# Fitting a helical minibinder to DisA

The site on DisA, a bacterial checkpoint controller nucleotide-binding protein, posed a problem of mixed chemistry. Nonpolar side chains lay among charged ones and loops with exposed backbone, so a binder had to cover greasy surface without stranding polar groups.

Target sequence: MDTLAGLLRLIRCLDSRGIPAFSGLGLIVYETLSHLPCLPLAAAAADTQANEVVGALAEYSQRHSERHDGFHLLNRHFQLTHSAHYIAPPVSKVMRWQPSRCVGARTMTAVLASSVEGILLTASVSSDHSVRLFQAGKPVFEAIGGLPDG

Starting 92-residue minibinder: SVDEAIKEEIRWAEEILDNPEDPQYDFFLIMHLILRLVIEILQKDPKNPKKLINEIRKLLRRARKFAERHGFDLDEVRTLEKLVKAAERRLN

Predicted complex (target, then binder):
Amino acid sequence: MDTLAGLLRLIRCLDSRGIPAFSGLGLIVYETLSHLPCLPLAAAAADTQANEVVGALAEYSQRHSERHDGFHLLNRHFQLTHSAHYIAPPVSKVMRWQPSRCVGARTMTAVLASSVEGILLTASVSSDHSVRLFQAGKPVFEAIGGLPDG
Amino acid sequence: SVDEAIKEEIRWAEEILDNPEDPQYDFFLIMHLILRLVIEILQKDPKNPKKLINEIRKLLRRARKFAERHGFDLDEVRTLEKLVKAAERRLN
Repeated sequence: MDTLAGLLRLIRCLDSRGIPAFSGLGLIVYETLSHLPCLPLAAAAADTQANEVVGALAEYSQRHSERHDGFHLLNRHFQLTHSAHYIAPPVSKVMRWQPSRCVGARTMTAVLASSVEGILLTASVSSDHSVRLFQAGKPVFEAIGGLPDG
Repeated sequence: SVDEAIKEEIRWAEEILDNPEDPQYDFFLIMHLILRLVIEILQKDPKNPKKLINEIRKLLRRARKFAERHGFDLDEVRTLEKLVKAAERRLN
């Protein structure tokens, strides 16, 4: 399955639930995490037993803690393996000269993480449901105000 | 070394604060760099982690003043202040 199409489908399913007090979320789809520095936001934040990914993400996006602004990590099969993590991809001085601009910390983290070896695709979904997807440090999809239905 | 790499990143963050080109973008970049530096201190086992975390605390204080001067939201600063304090406790 195309990773881009799969993640968009997942985000559409998430949006269709009408999540109250939606705070946005960060998503990372990976082949391997060997090169991505990360740390759980809280000791109990990891959820390795979710049977329905969309349901789990909807639940996590309703939390009122700043800790739920972290990233959720999906393996290449779209299984949720890590929830609510601080993600700190490498940054170089070259970043100051890139033409793309981040609208916030979540989006910047998604852009940077998409350049890390082993990362297949990243997403930044804002509280207004704007969707931005990144691969290899570049935007590959954008829908301001949310995904279109049609 | 790990320590020297971390110090170089701190100096870069300080240069950005001294010579901002786009204050909103630079603020988010500084927040990201501070987060990454804390994670590196906790995970890469530098020789002088307490000294490095103290330098990050000083950097974060400068970043707070930067945000206050520009009227930026302090939520991310508060989050990182809590993270730095937790990291200090973990290093003891």

All structures and binding outcomes here came from computation, and none was measured. Each round was compared with the reference, the best design up to that point. Target residues are always labelled as such, and all others belong to the binder.

## Round 1: L35G

L35G likely made the binder tighter than the starting design. In helix 2, L35 had rested on target Y86, which glycine only grazed. Removing the side chain may have let its neighbours settle closer: L80 reached target Y86 and K82 formed a salt bridge with target D69, although W12 and I16 lost some packing. L35G became the reference.

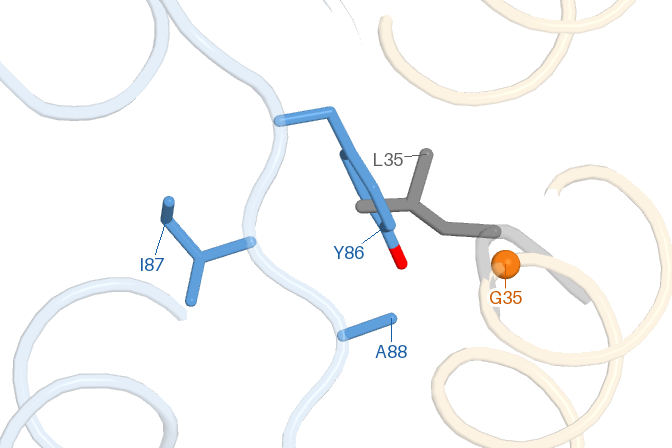
L35G beside target Y86, I87 and A88, with the old side chain gray, the new one orange and target residues blue. Each close-up shows one of several predicted models, with close polar atoms joined by dashes; only those that persist from model to model count as bonds in the text.

## Round 2: D26K

With D26K, engagement of the target was likely preserved. The helix 2 aspartate had formed a salt bridge with target R96, whereas lysine found no lasting partner. That even a charge reversal was tolerated suggested the bridge contributed little in this design. The reference kept D26.

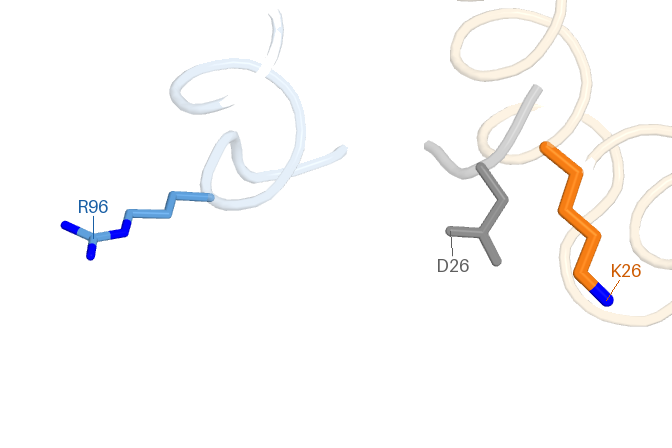
D26K with target R96.

## Round 3: L80F/R90K

The L80F/R90K variant was a weaker predicted binder than the reference. In helix 4, L80 had lain against target Y86, and R90 against target L39 and P40. The variant could not be placed reliably on the target, so no new contacts could explain the loss. Both substitutions were dropped.

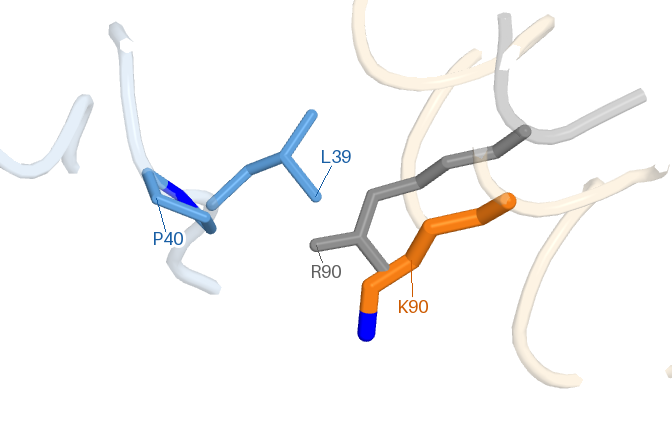
R90K with target L39 and P40.

## Round 4: H32L/R90E

H32L/R90E likely made the binder much tighter. In helix 2, H32 had hydrogen-bonded to the backbone of target P89. Leucine gave up that bond and contact with target L112, but stayed on target P89 and V91 and reached target A105 and M108. A hydrocarbon side chain plausibly suited this nonpolar patch better than a polar imidazole.

E90 only brushed target L39, where arginine had packed, while I16, N19 and E21 gained contacts with target R96. Neither substitution could be credited alone, and both were carried forward.

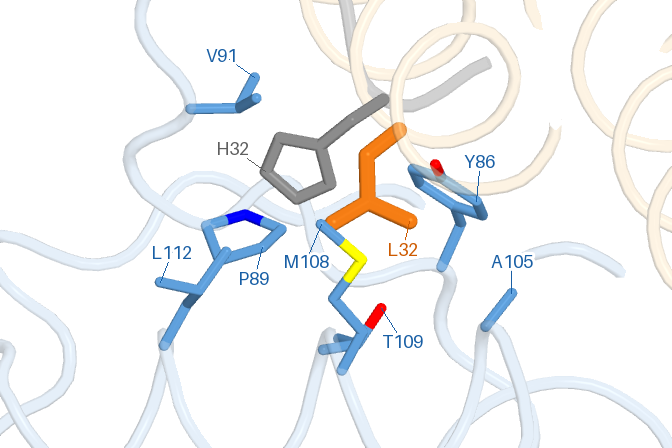
H32L among target P89, V91, A105, M108 and L112.

## Round 5: W12Q/T79F

With W12Q/T79F, predicted engagement was severely impaired. In helix 1, W12 had lain against target K93, but glutamine made no stable contact, perhaps because it lacked a broad face for the lysine's hydrocarbon stem. In helix 4, F79 kept threonine's contact with target Y86 and added target L41. However, I16, N19 and E21 all lost their contacts with target R96. The pair was discarded.

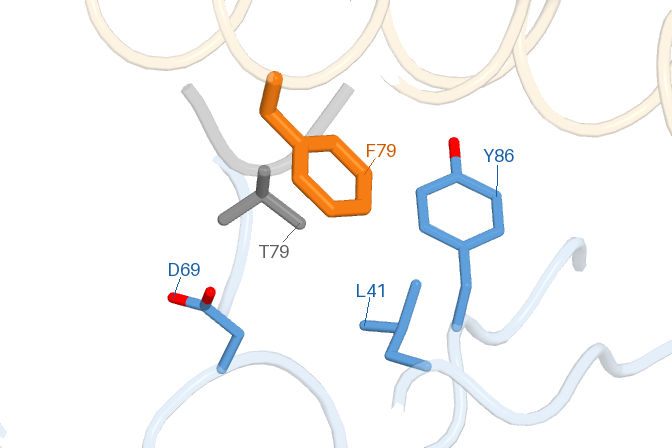
T79F near target L41, D69 and Y86.

## Round 6: E21I/E76M

The E21I/E76M variant was modelled as a weaker binder than the reference. Both new side chains extended their contacts: loop residue I21 added target W97 to target R96, and M76 in helix 4 added target Y86 to target A105. Meanwhile, D26 and L32 lost packing, and R36 lost its hydrogen bond to the backbone of target V91. The local gains may have come at the expense of helix 2, and neither substitution was kept.

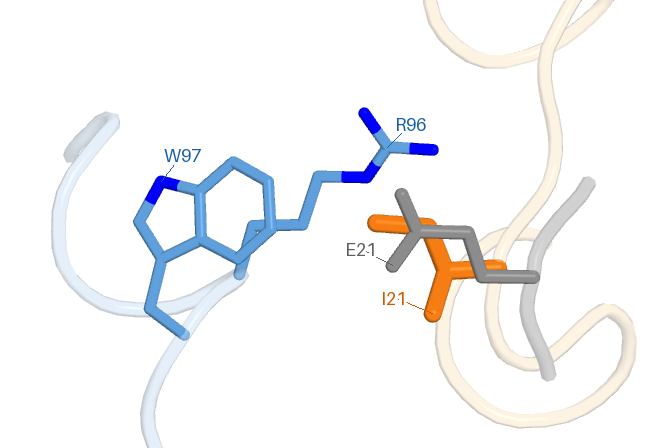
E21I with target R96 and W97.

## Round 7: I39V/L80V

I39V/L80V likely left the binder neither tighter nor looser. In helix 2, V39 kept target A88 but lost isoleucine's reach to target P37 and C38. V80 only skimmed target Y86, while F28 picked up target M108. Slightly smaller nonpolar side chains therefore seemed acceptable here, but the reference stood.

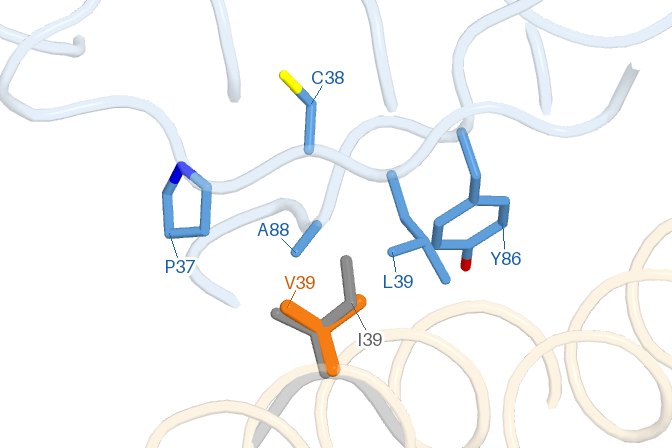
I39V near target P37, C38 and A88.

## Round 8: R78D/A86R

With R78D/A86R, both in helix 4, engagement was likely impaired. Position 78 had no persistent target contact as either residue. R86 went beyond alanine's glancing contact, lying against target P40 and hydrogen-bonding to its backbone. That gain apparently failed to offset losses elsewhere, as R36 released the backbone of target V91 and T79 left target Y86. The pair was dropped.

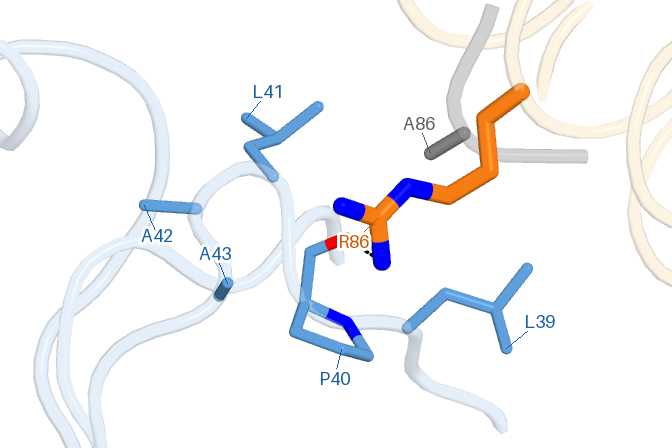
A86R beside target L39, P40 and L41.

## Round 9: I16V/L32Q

The I16V/L32Q variant was a far weaker predicted binder than the reference. In helix 1, the shorter V16 no longer reached target R96. Of leucine's nonpolar partners, Q32 retained only target V91, and Y25 lost its hydrogen bond to the backbone of target M95. Glutamine, like histidine, may have been too polar for this patch, though V16 could have shared the blame. Neither was kept.

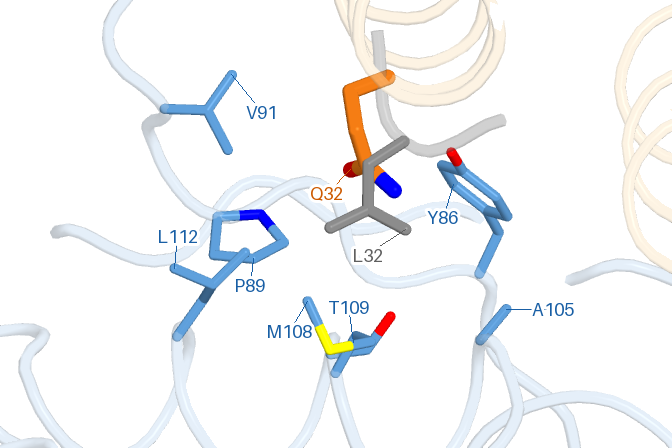
L32Q among target P89, V91, A105 and M108.

## Round 10: E8R/L83W

E8R/L83W likely made the binder much looser. E8 in helix 1 had only skirted target K93, while L83 in helix 4 had nestled among target L39, L41 and Y86. The variant yielded no trustworthy bound arrangement. Crowding by tryptophan and repulsion between R8 and target K93 were possible causes, but remained guesses. The reference was unchanged.

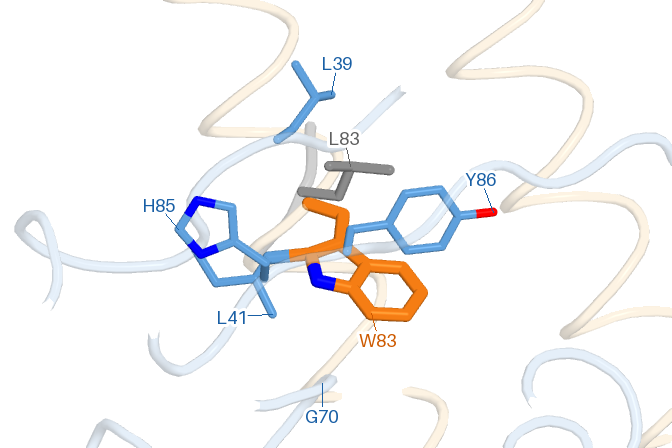
L83W among target L39, L41 and Y86.

## Round 11: E9L

With E9L, predicted engagement was impaired. The helix 1 glutamate had made only fleeting contact with target K93, and leucine made none that lasted. W12 gained target V91 and S92, while I16, N19 and E21 lost target R96. This suggested a shift around helix 1, although the contacts at position 9 did not explain it. E9 stayed.

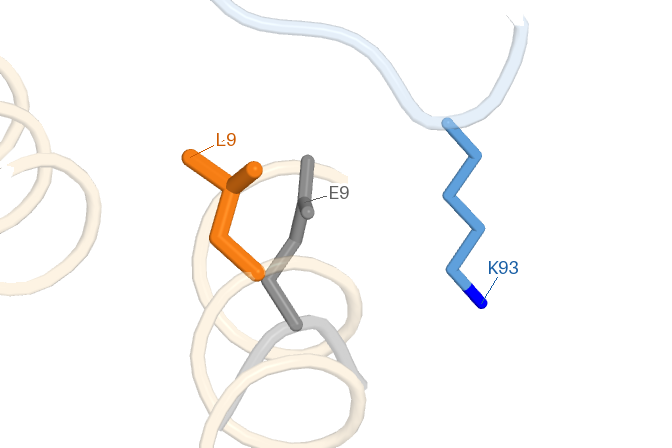
E9L with target K93.

## Round 12: E9M/Y25G

The E9M/Y25G variant was modelled as roughly equivalent to the reference. M9 found no stable partner. In helix 2, G25 gave up tyrosine's hydrogen bond to the backbone of target M95 and its packing against target M95, P99 and M108. New contacts may have compensated: W12 reached target S92, F28 reached target M108, and R36 switched its backbone bond from target V91 to target A88. The reference was retained.

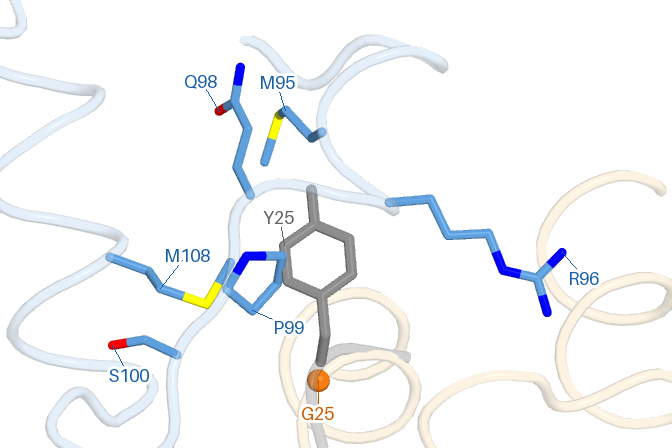
Y25G near target M95, P99 and M108.

## Round 13: N19Q/Y25M

N19Q/Y25M likely made the binder far looser. The backbone hydrogen bond between loop residue N19 and target R96 vanished with glutamine, possibly through a change in loop shape. M25 still touched target P99 and M108 but lost target M95, including the hydrogen bond. Since the glycine variant had managed without that bond, its loss was an incomplete explanation. Both substitutions were discarded.

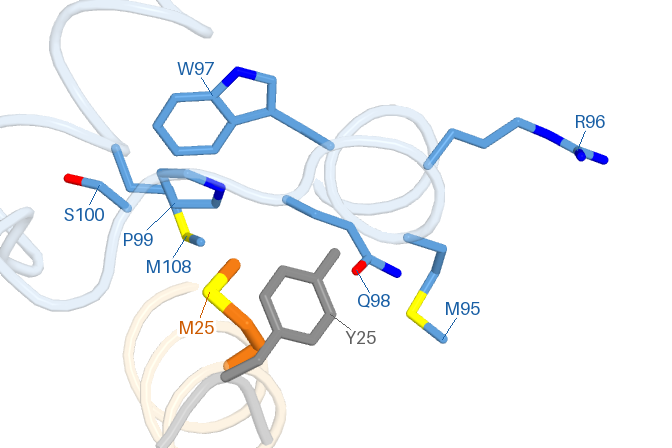
N19Q/Y25M at position 25, near target M95, P99 and M108.

## Round 14: Y25T

With Y25T alone, engagement was likely impaired severely. Threonine kept none of tyrosine's contacts, and L32 slipped off target V91 and A105, although E21 gained a salt bridge with target R96. Lost contacts at position 25 could not be the whole story, because glycine had lost them too. Threonine's branched side chain may have disturbed helix 2, or E9M may have cushioned the glycine variant. Y25 stayed.

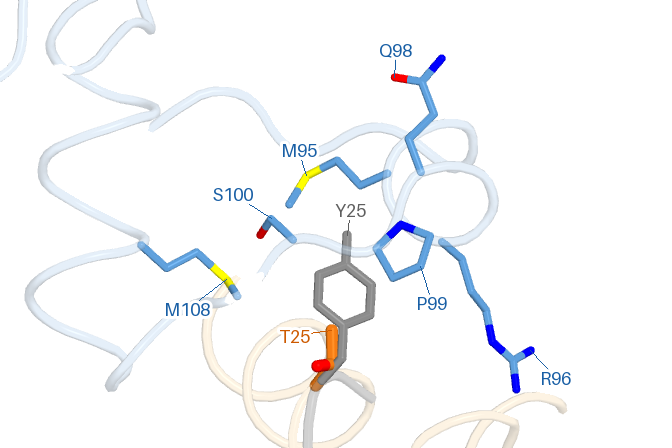
Y25T near target M95, P99 and M108.

## Round 15: E21V/L29Y

The E21V/L29Y variant was a stronger predicted binder than the reference. In helix 2, Y29 kept leucine's contacts with target M95 and R96, spread onto target V91 and S92, and hydrogen-bonded to the backbone of target S92. A ring with a polar tip seemed well matched to this mixture of hydrocarbon and exposed backbone.

V21 only brushed target R96 and W97, where glutamate had packed against the arginine. The contacts pointed toward Y29, but it was not tested alone. Both substitutions entered the reference.

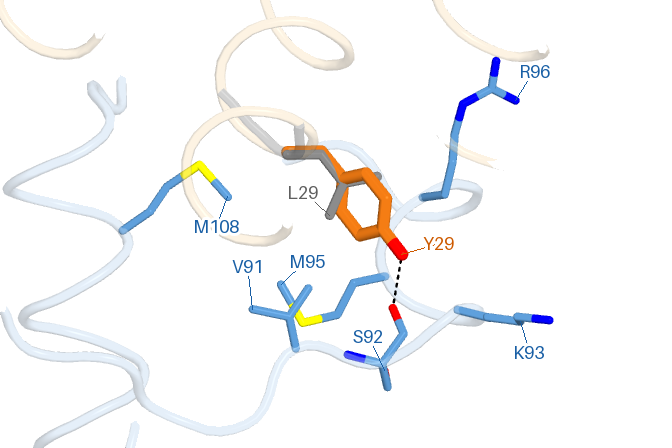
L29Y with target V91, S92, M95 and R96.

## Round 16: D26L/R89K

D26L/R89K likely made the binder much looser. L26 lost aspartate's packing and salt bridge with target R96, and neighbouring Y25 came away from target M95 and R96. In helix 4, K89 lost arginine's faint contact with target L41. Because D26K had been tolerated earlier, the broken bridge was not a sufficient explanation; leucine itself, R89K or the changed background may have mattered. The pair was dropped.

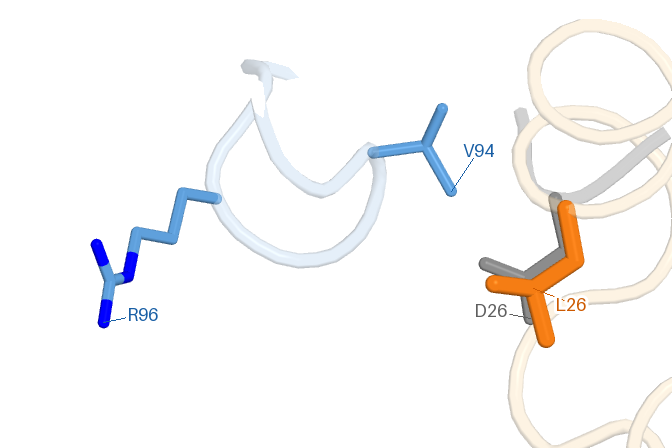
D26L near target V94 and R96.

## Round 17: Y29R/R36K

With Y29R/R36K, predicted engagement was greatly impaired. R29 retained none of tyrosine's contacts, and K36 lost arginine's hydrogen bond to the backbone of target V91. W12, I16 and Y25 also left target R96. A positive charge at position 29 may have been unwelcome beside that arginine, though the two substitutions were not separated. Neither was kept.

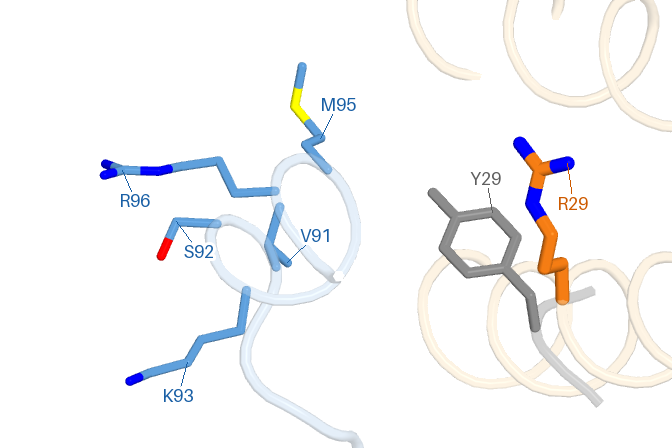
Y29R with target V91, S92, M95 and R96.

## The resulting design and the target's preferences

The best design came from round 15 and carried E21V/L29Y/H32L/L35G/R90E. It was predicted to bind far better than the starting design, with a confidently modelled interface.

Final sequence: SVDEAIKEEIRWAEEILDNPVDPQYDFFYIMLLIGRLVIEILQKDPKNPKKLINEIRKLLRRARKFAERHGFDLDEVRTLEKLVKAAERELN

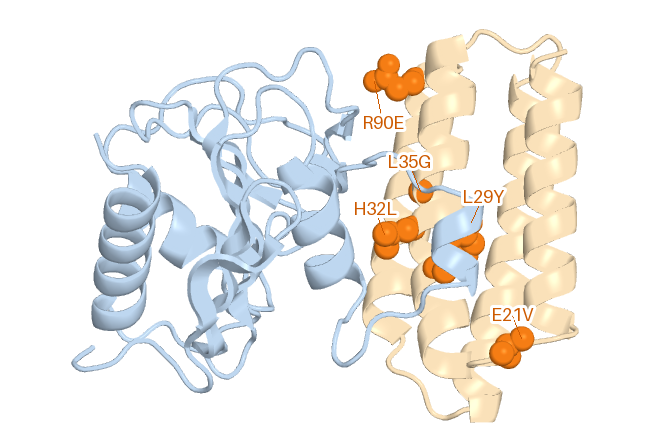
The whole final complex, with the target pale blue, the binder pale orange and side chains that differ from the start as orange spheres.

The predictions favored an interface centred on helix 2, with nonpolar leucine at position 32 against target V91, A105 and M108, F28 beside it, and glycine rather than leucine at position 35. Toward the target's exposed backbone, they favored side chains that could hydrogen-bond: Y29 to target S92, Y25 to target M95 and R36 to target V91. Around target R96, the best design placed the nonpolar W12 and I16, both tyrosine rings and the acidic D26.

Helix 4 covered the other side, with medium-sized aliphatic L80 and L83 against target Y86, and D75 and K82 pairing with target R63 and D69, respectively. Those salt bridges were never tested directly.

The predictions argued against threonine at position 25 and leucine at position 9. Less certainly, because the substitutions came in pairs, they disfavored polar residues at 12 and 32, arginine at 29 and bulky aromatics at 79, 80 and 83. New local contacts also brought no predicted benefit when they came with a poorer fit around target V91 and R96.